Scientist: The target is RepB, a bacterial plasmid replication protein, or possibly one domain of it. The binder is a 91-residue minibinder.

Target sequence: MRLKMLKELFSAGVLRGATVIPSGNDQSAWKLMVHKLSGESVAVTVAAKPEDKIYIRLNAALMDAHRLGFRDVAVQLPEEFEREDSQRTGPLR

Starting binder: DDDRLTLEELLEEMILAAGNDPEFRRDAEALLREYRANPGARREVLEEAWRAVERAIRRARESGISTDILAVFHRILLRQLREEEEAEARQ

Predicted structure:
Amino acid sequence: MRLKMLKELFSAGVLRGATVIPSGNDQSAWKLMVHKLSGESVAVTVAAKPEDKIYIRLNAALMDAHRLGFRDVAVQLPEEFEREDSQRTGPLR
Amino acid sequence: DDDRLTLEELLEEMILAAGNDPEFRRDAEALLREYRANPGARREVLEEAWRAVERAIRRARESGISTDILAVFHRILLRQLREEEEAEARQ
Repeated sequence: MRLKMLKELFSAGVLRGATVIPSGNDQSAWKLMVHKLSGESVAVTVAAKPEDKIYIRLNAALMDAHRLGFRDVAVQLPEEFEREDSQRTGPLR
Repeated sequence: DDDRLTLEELLEEMILAAGNDPEFRRDAEALLREYRANPGARREVLEEAWRAVERAIRRARESGISTDILAVFHRILLRQLREEEEAEARQ
């Protein structure tokens, strides 16, 4: 489901929670799962395609969860977990 | 608003949400094709989509399946129909 639809579902009170999980193929990438009251879960997708939205940064997934209206978000950490802000690119001032 | 689903997006989400209701999926797919071919038929497509959701709600109730998601579609479509009627009345 795309974010616009999930936002409508959140406003209607039919969502229970959200979980960020590893994408499975690349431990530096993430997916955002949204939990329905029915117990079923769906991934955030890119447009109408059945393709899951892949987040390169954990914070990007958390920002989309926040945009939907979630304030409590579970994160499933992979076995190998690297700090996202440890890159050698220049500091932000 | 910028966060509102367009009718095309809404029909696409209906197709994805059809799950175990092949009749609803076929209805939504046909409406999406119709709307893409003729965007000027917006009101007619909204009315047909609203009726398709009502039929899907009846099937879900008969099968003991939750209607919570379908009720959200129904509400969105009704809201957009009311907006169309108000816009037409001003002409």

What does the site look like?

Colleague: The target offers helical residues Lys4, Met5, Glu8, Leu9, Ala12 and Arg67, Lys36 on a strand, and loop residues including Met1, Arg2, Val14, Ser38 and Pro50. The binder meets it mainly with its opening loop and helices 1 and 4. Nothing here is measured; structures and binding effects alike are model predictions.

Scientist: Each candidate mutates the binder's baseline, the best design so far. True or false: Arg4→Tyr, Glu13→Leu and Ile76→Tyr together loosen binding.

Colleague: True, predicted binding is far weaker, with no reliable pose. Glu13, on helix 1, forms a salt bridge and a backbone hydrogen bond with target Arg2, and leucine's side chain can do neither. Tyrosine also adds bulk where Ile76 meets target Met5 and Glu8. Either could matter; the baseline stays.

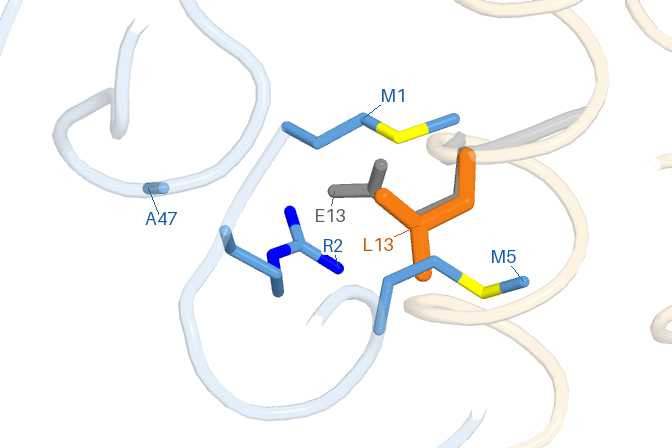
Glu13→Leu laid onto the baseline pose near target Arg2 and Met5, with the old side chain gray, the new orange and target residues blue. Dashes in these pictures mark polar contacts in a single prediction; the description keeps to bonds found in a majority of the models.

Scientist: Would ordering Glu13→Lys with Val72→Ala give me a better binder?

Colleague: No, a much worse one is expected, without a dependable structure. Lysine puts positive charge beside target Arg2, while alanine shortens the helix 4 side chain resting against target Glu8 and Leu9.

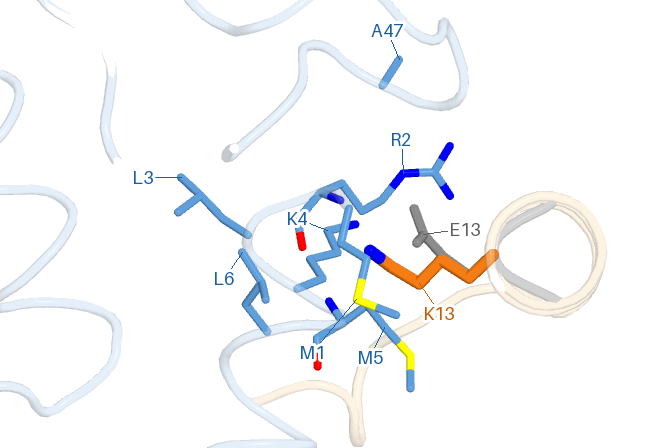
Glu13→Lys overlaid on the baseline pose near target Met1, Arg2 and Met5.

Scientist: Is binding gained or reduced with Leu10→Glu and Val72→Met?

Colleague: Sharply reduced in the prediction, and the placement is uncertain. Methionine may not fit valine's space against target Leu9. Leu10 has no lasting target contact, but a charge there could disturb the binder's own fold.

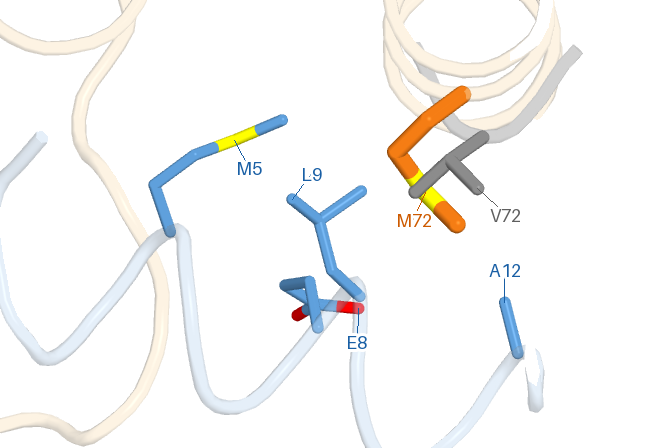
Val72→Met beside target Met5, Glu8, Leu9 and Ala12.

Scientist: Would dropping Leu16→Met with Ile69→Val from the panel mean missing a better binder?

Colleague: Yes, keep it; it is predicted to bind better and becomes the baseline. Met16, on helix 1, reaches target Pro50, where leucine has no steady contact. Val69 retains the packing on target Leu9 and adds Lys36. Binder Glu13 and Val72 also pick up target Met1 and Met5, respectively. The fit seems closer, though neither mutation can take sole credit.

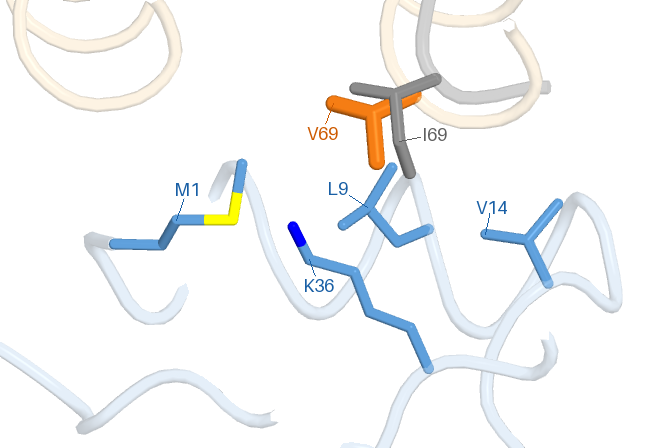
Ile69→Val among target Met1, Leu9, Val14 and Lys36.

Scientist: Which way do Glu9→Gln, Glu13→Gln, Ala17→Val and Val72→Ala shift affinity?

Colleague: Steeply downward, by prediction, with no trustworthy pose. Glutamine keeps glutamate's shape but lacks the charge for binder Glu9's salt bridge to target Lys4 and Glu13's to Arg2. Shrinking Val72 could also hurt, as could enlarging Ala17, which grazes target Met1.

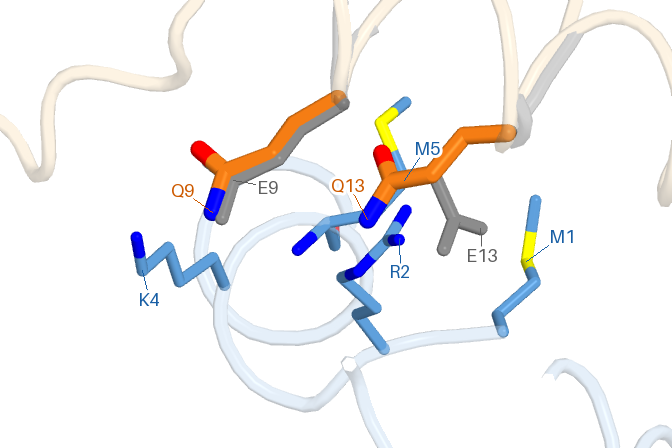
Glu13→Gln and Glu9→Gln overlaid on the baseline pose near target Arg2 and Lys4.

Scientist: True or false: Met16→Leu with Val72→Phe binds less tightly than the baseline.

Colleague: True, far less in the model, which settles on no arrangement. Leucine restores a residue that did not hold target Pro50, and a rigid ring may crowd Val72's place against target Met5, Glu8 and Leu9.

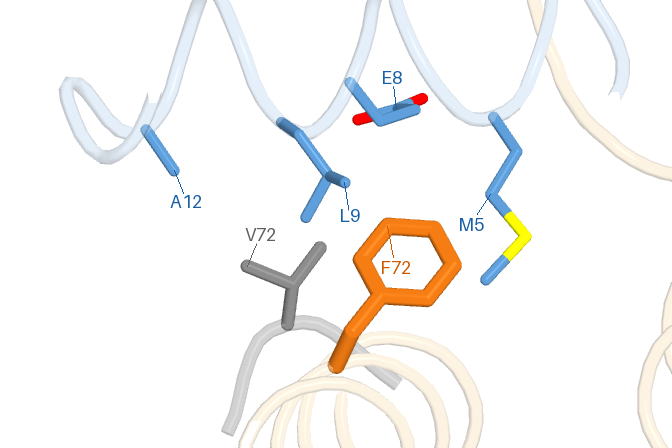
Val72→Phe beside target Met5, Glu8, Leu9 and Ala12.

Scientist: Would Asp3→Tyr, Arg4→Tyr and Val72→Arg make a better binder to order?

Colleague: No, the prediction is much worse and the pose unreliable. Tyrosine cannot keep binder Asp3's salt bridge to target Lys7, and arginine brings a long, charged side chain into largely nonpolar packing at 72. Binder Arg4 has little contact to lose.

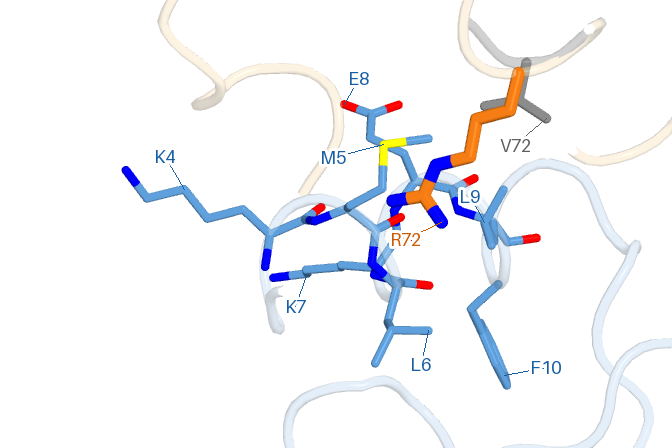
Val72→Arg overlaid on the baseline pose near target Met5, Glu8 and Leu9.

Scientist: Do Asp1→Ser, Arg4→Glu, Ile76→Arg and Ala87→Arg gain or reduce binding?

Colleague: They greatly reduce predicted binding, leaving no credible complex. Of these binder residues, only Ile76 really packs on the target, against Met5 and Glu8. Arginine may fit poorly there, but this candidate cannot separate the causes.

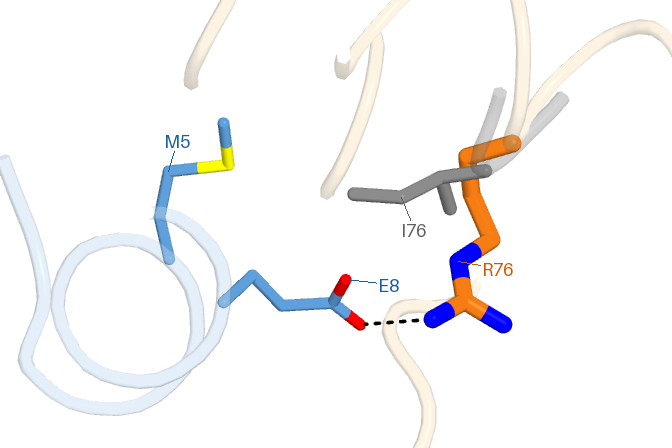
Ile76→Arg beside target Met5 and Glu8.

Scientist: If I skip Ala87→Arg alone, do I miss a better binder?

Colleague: No, it is expected to bind about the same, so the baseline stays. Neither residue makes steady target contact from this end of helix 4. The previous loss therefore probably comes from the other mutations.

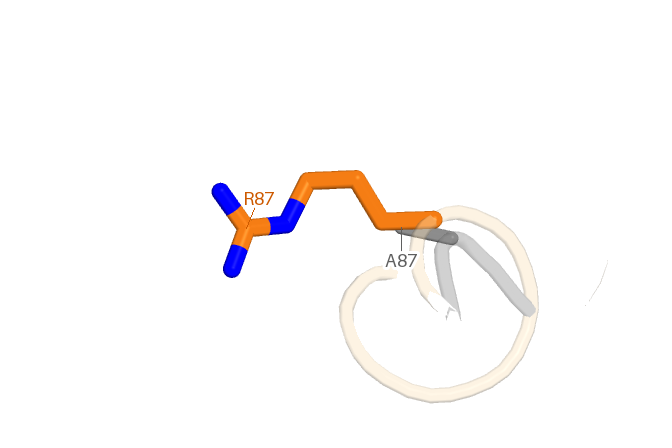
Ala87→Arg, with no target residue close enough to draw.

Scientist: Predict the direction of affinity with Arg4→Met and Glu12→Ile.

Colleague: Downward; a large drop is predicted, with no convincing pose. Binder Arg4 only brushes target Lys4, whereas Glu12, on helix 1, forms a salt bridge with target Arg2. Losing that charge is the likelier cause.

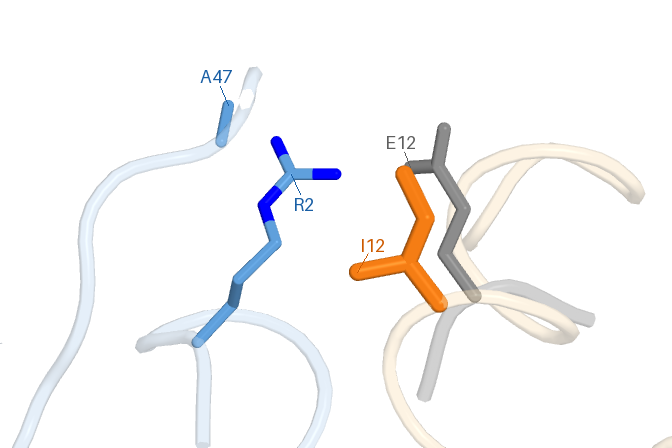
Glu12→Ile near target Arg2 and Ala47.

Scientist: True or false: Met16→Phe with Val72→Asn weakens binding.

Colleague: True, severely in the model, and the geometry is unresolved. Phenylalanine is stiffer than the methionine lying against target Pro50. Asparagine is near valine's size, but its polar amide may be poorly satisfied against target Met5 and Leu9.

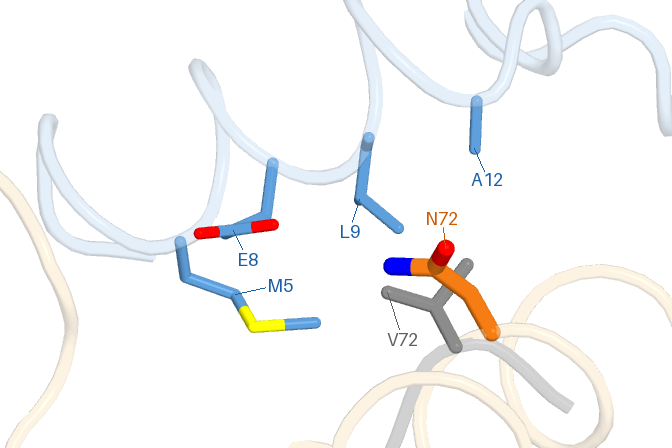
Val72→Asn beside target Met5, Glu8, Leu9 and Ala12.

Scientist: Would ordering Asp3→Pro, Glu9→Lys and Val69→Leu improve on what I have?

Colleague: No, expect a far worse binder, with no dependable placement. Proline removes Asp3's salt bridge, and lysine at binder position 9 faces the like charges of target Arg2 and Lys4. Leucine also reshapes the contact with target Leu9 and Lys36.

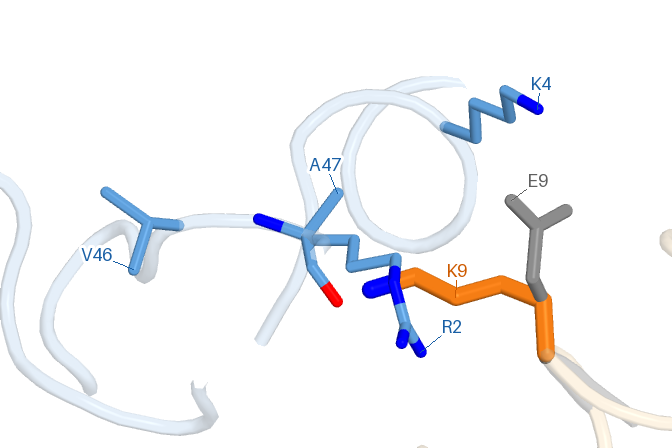
Glu9→Lys overlaid on the baseline pose near target Arg2 and Lys4.

Scientist: Is binding gained or reduced with Arg4→Glu, Ser63→Arg and Phe73→Met?

Colleague: Gained, the model says, and all three join the baseline. Met73 packs on target Met5 as phenylalanine does, perhaps more adaptably. Binder Glu4 still only skims target Lys4, though its charge suits that neighbor, and position 63 stays off the interface. Binder Glu9 trades its backbone hydrogen bond to target Arg2 for a salt bridge. No single mutation is shown to be responsible.

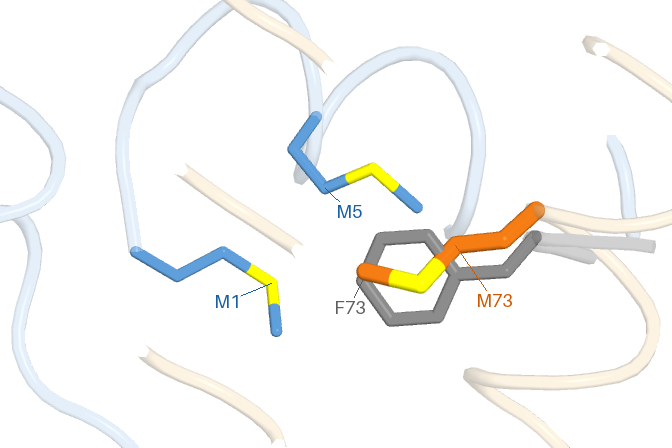
Phe73→Met beside target Met1 and Met5.

Scientist: I'm tempted to drop Glu12→Phe. Would I miss a better binder?

Colleague: No, drop it; predicted binding declines. The ring finds target Lys49, but the salt bridge to target Arg2 disappears, as does binder Glu13's. As with isoleucine here, a nonpolar side chain seems a poor exchange for the charge.

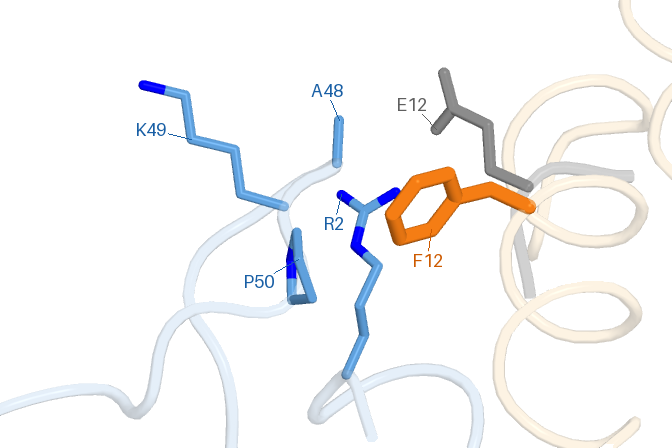
Glu12→Phe near target Arg2, Lys49 and Pro50.

Scientist: Which way does affinity move with Glu13→Asp and Asp68→Glu?

Colleague: Downward; it likely drops. The shorter Asp13 keeps the salt bridge to target Arg2 but loses the hydrogen bond to its backbone and the packing on target Met1. Binder Val72 also loses target Met5. Glu68 retains target Val14 and adds Lys36 packing and a Ser38 hydrogen bond, apparently without compensating. Reach may matter at 13 as well as charge.

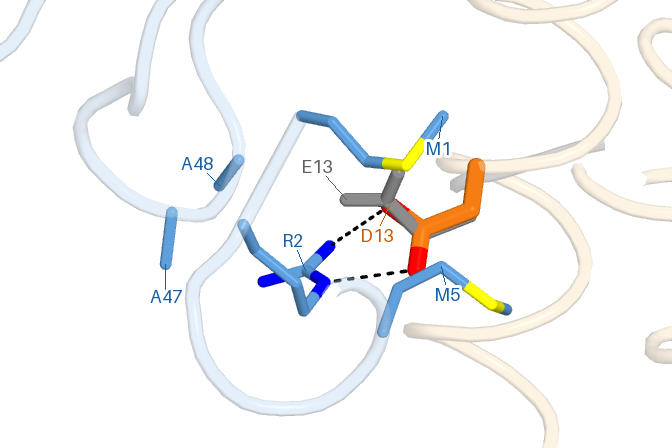
Glu13→Asp near target Met1, Arg2 and Met5.

Scientist: True or false: Ile76→Val binds less tightly than the baseline.

Colleague: False; it is predicted to bind more tightly and becomes the baseline. Valine keeps target Glu8 but gives up Met5. Meanwhile, binder Asp68 and Val69 pack on target Lys36, and binder Asp2 gains a backbone hydrogen bond with target Lys4. A smaller side chain may let helix 4 settle better, consistent with the poor candidates carrying tyrosine or arginine here.

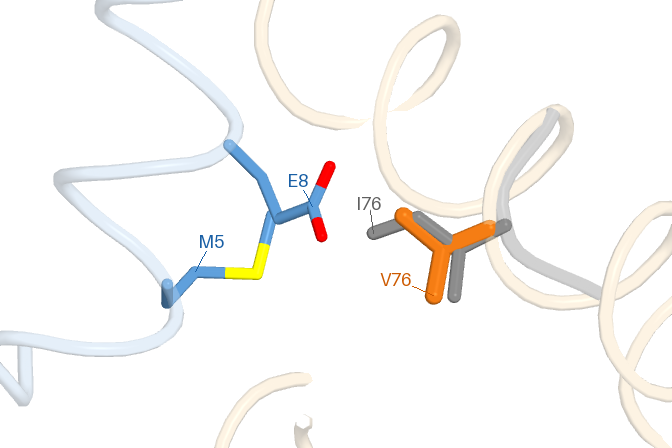
Ile76→Val beside target Met5 and Glu8.

Scientist: Would ordering Ser66→Pro with Leu78→Glu give me a better binder?

Colleague: Yes, a better one by prediction, so both carry forward. In the loop before helix 4, serine's glancing contact with target Ser38 becomes packing by proline, which may also stiffen the loop. Position 78 has no steady target contact either way, and binder Asp2 loses its hydrogen bond. The mutations' shares are unknown.

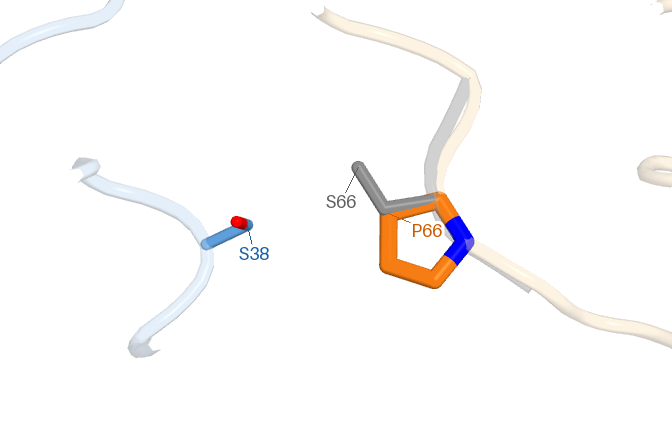
Ser66→Pro beside target Ser38.

Scientist: Is binding gained or reduced with Asp2→Pro and Arg25→Lys?

Colleague: Neither; predicted binding is essentially unchanged, and the baseline stays. Binder Pro2 makes a backbone hydrogen bond with target Lys4, and Met16 adds target Ala48 and Lys49. Position 25, on helix 2, stays off the interface. Extra contacts need not bring an advantage.

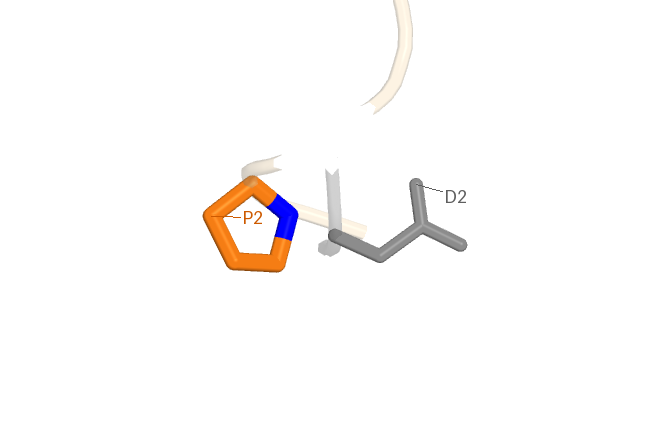
Asp2→Pro, with no target residue near enough to show.

Scientist: Would leaving out the candidate with Asp1→Ser, Glu23→Gln, Arg75→Met and Gln80→Met cost me a better binder?

Colleague: Yes, keep it; modelled binding improves, making it the baseline. None of the new side chains contacts the target steadily, and Arg75's light touch on target Ala12 goes. Binder Val72 gains target Val14 and Asp2 regains its backbone hydrogen bond, but direct contacts don't explain how these mutations help.

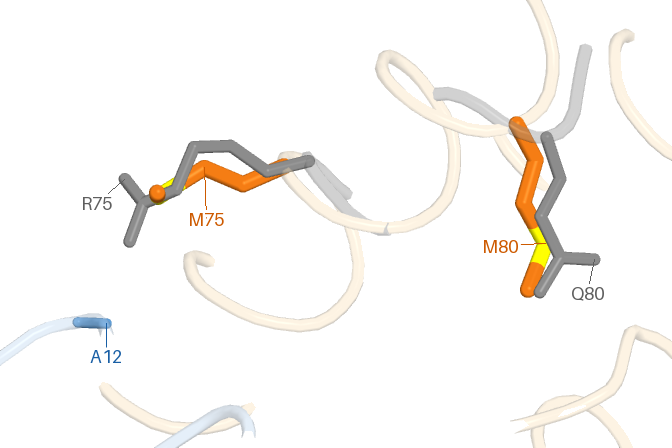
Arg75→Met and Gln80→Met, shown with target Ala12.

Scientist: Which design is best overall?

Colleague: That last candidate, predicted to bind far better than the start, with a confidently modelled interface.

Final binder: SDDELTLEELLEEMIMAAGNDPQFRRDAEALLREYRANPGARREVLEEAWRAVERAIRRARERGIPTDVLAVMHMVLERMLREEEEAEARQ

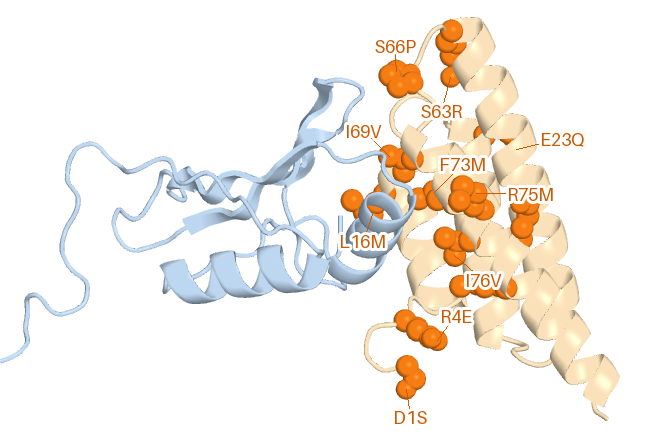
The final complex, target pale blue and binder pale orange, with side chains that differ from the start as orange spheres.

Scientist: So what does this target want from a binder?

Colleague: The predictions favor glutamates at binder positions 9, 12 and 13 around target Arg2, with Glu9 also pairing with Lys4. Further salt bridges join binder Asp3 to target Arg67, Asp68 to target Lys36, and Arg79 to target Glu8.

They also favor modest nonpolar side chains on helix 4. Binder Val72 sits against target Met5, Glu8, Leu9, Ala12 and Val14, flanked by Val69 on Met1, Met73 on Met5 and Val76 on Glu8. Around the edges, binder Leu5 packs on target Lys4 and Met5, Met16 on Pro50, and Pro66 on Ser38.

The predictions argue against neutralizing or reversing those glutamates, shortening Glu13, enlarging position 76 or replacing Val72. Most of those warnings come from combined mutations, including every change at 72. The clearest single-mutation lessons are to keep glutamate at 12 and prefer valine to isoleucine at 76.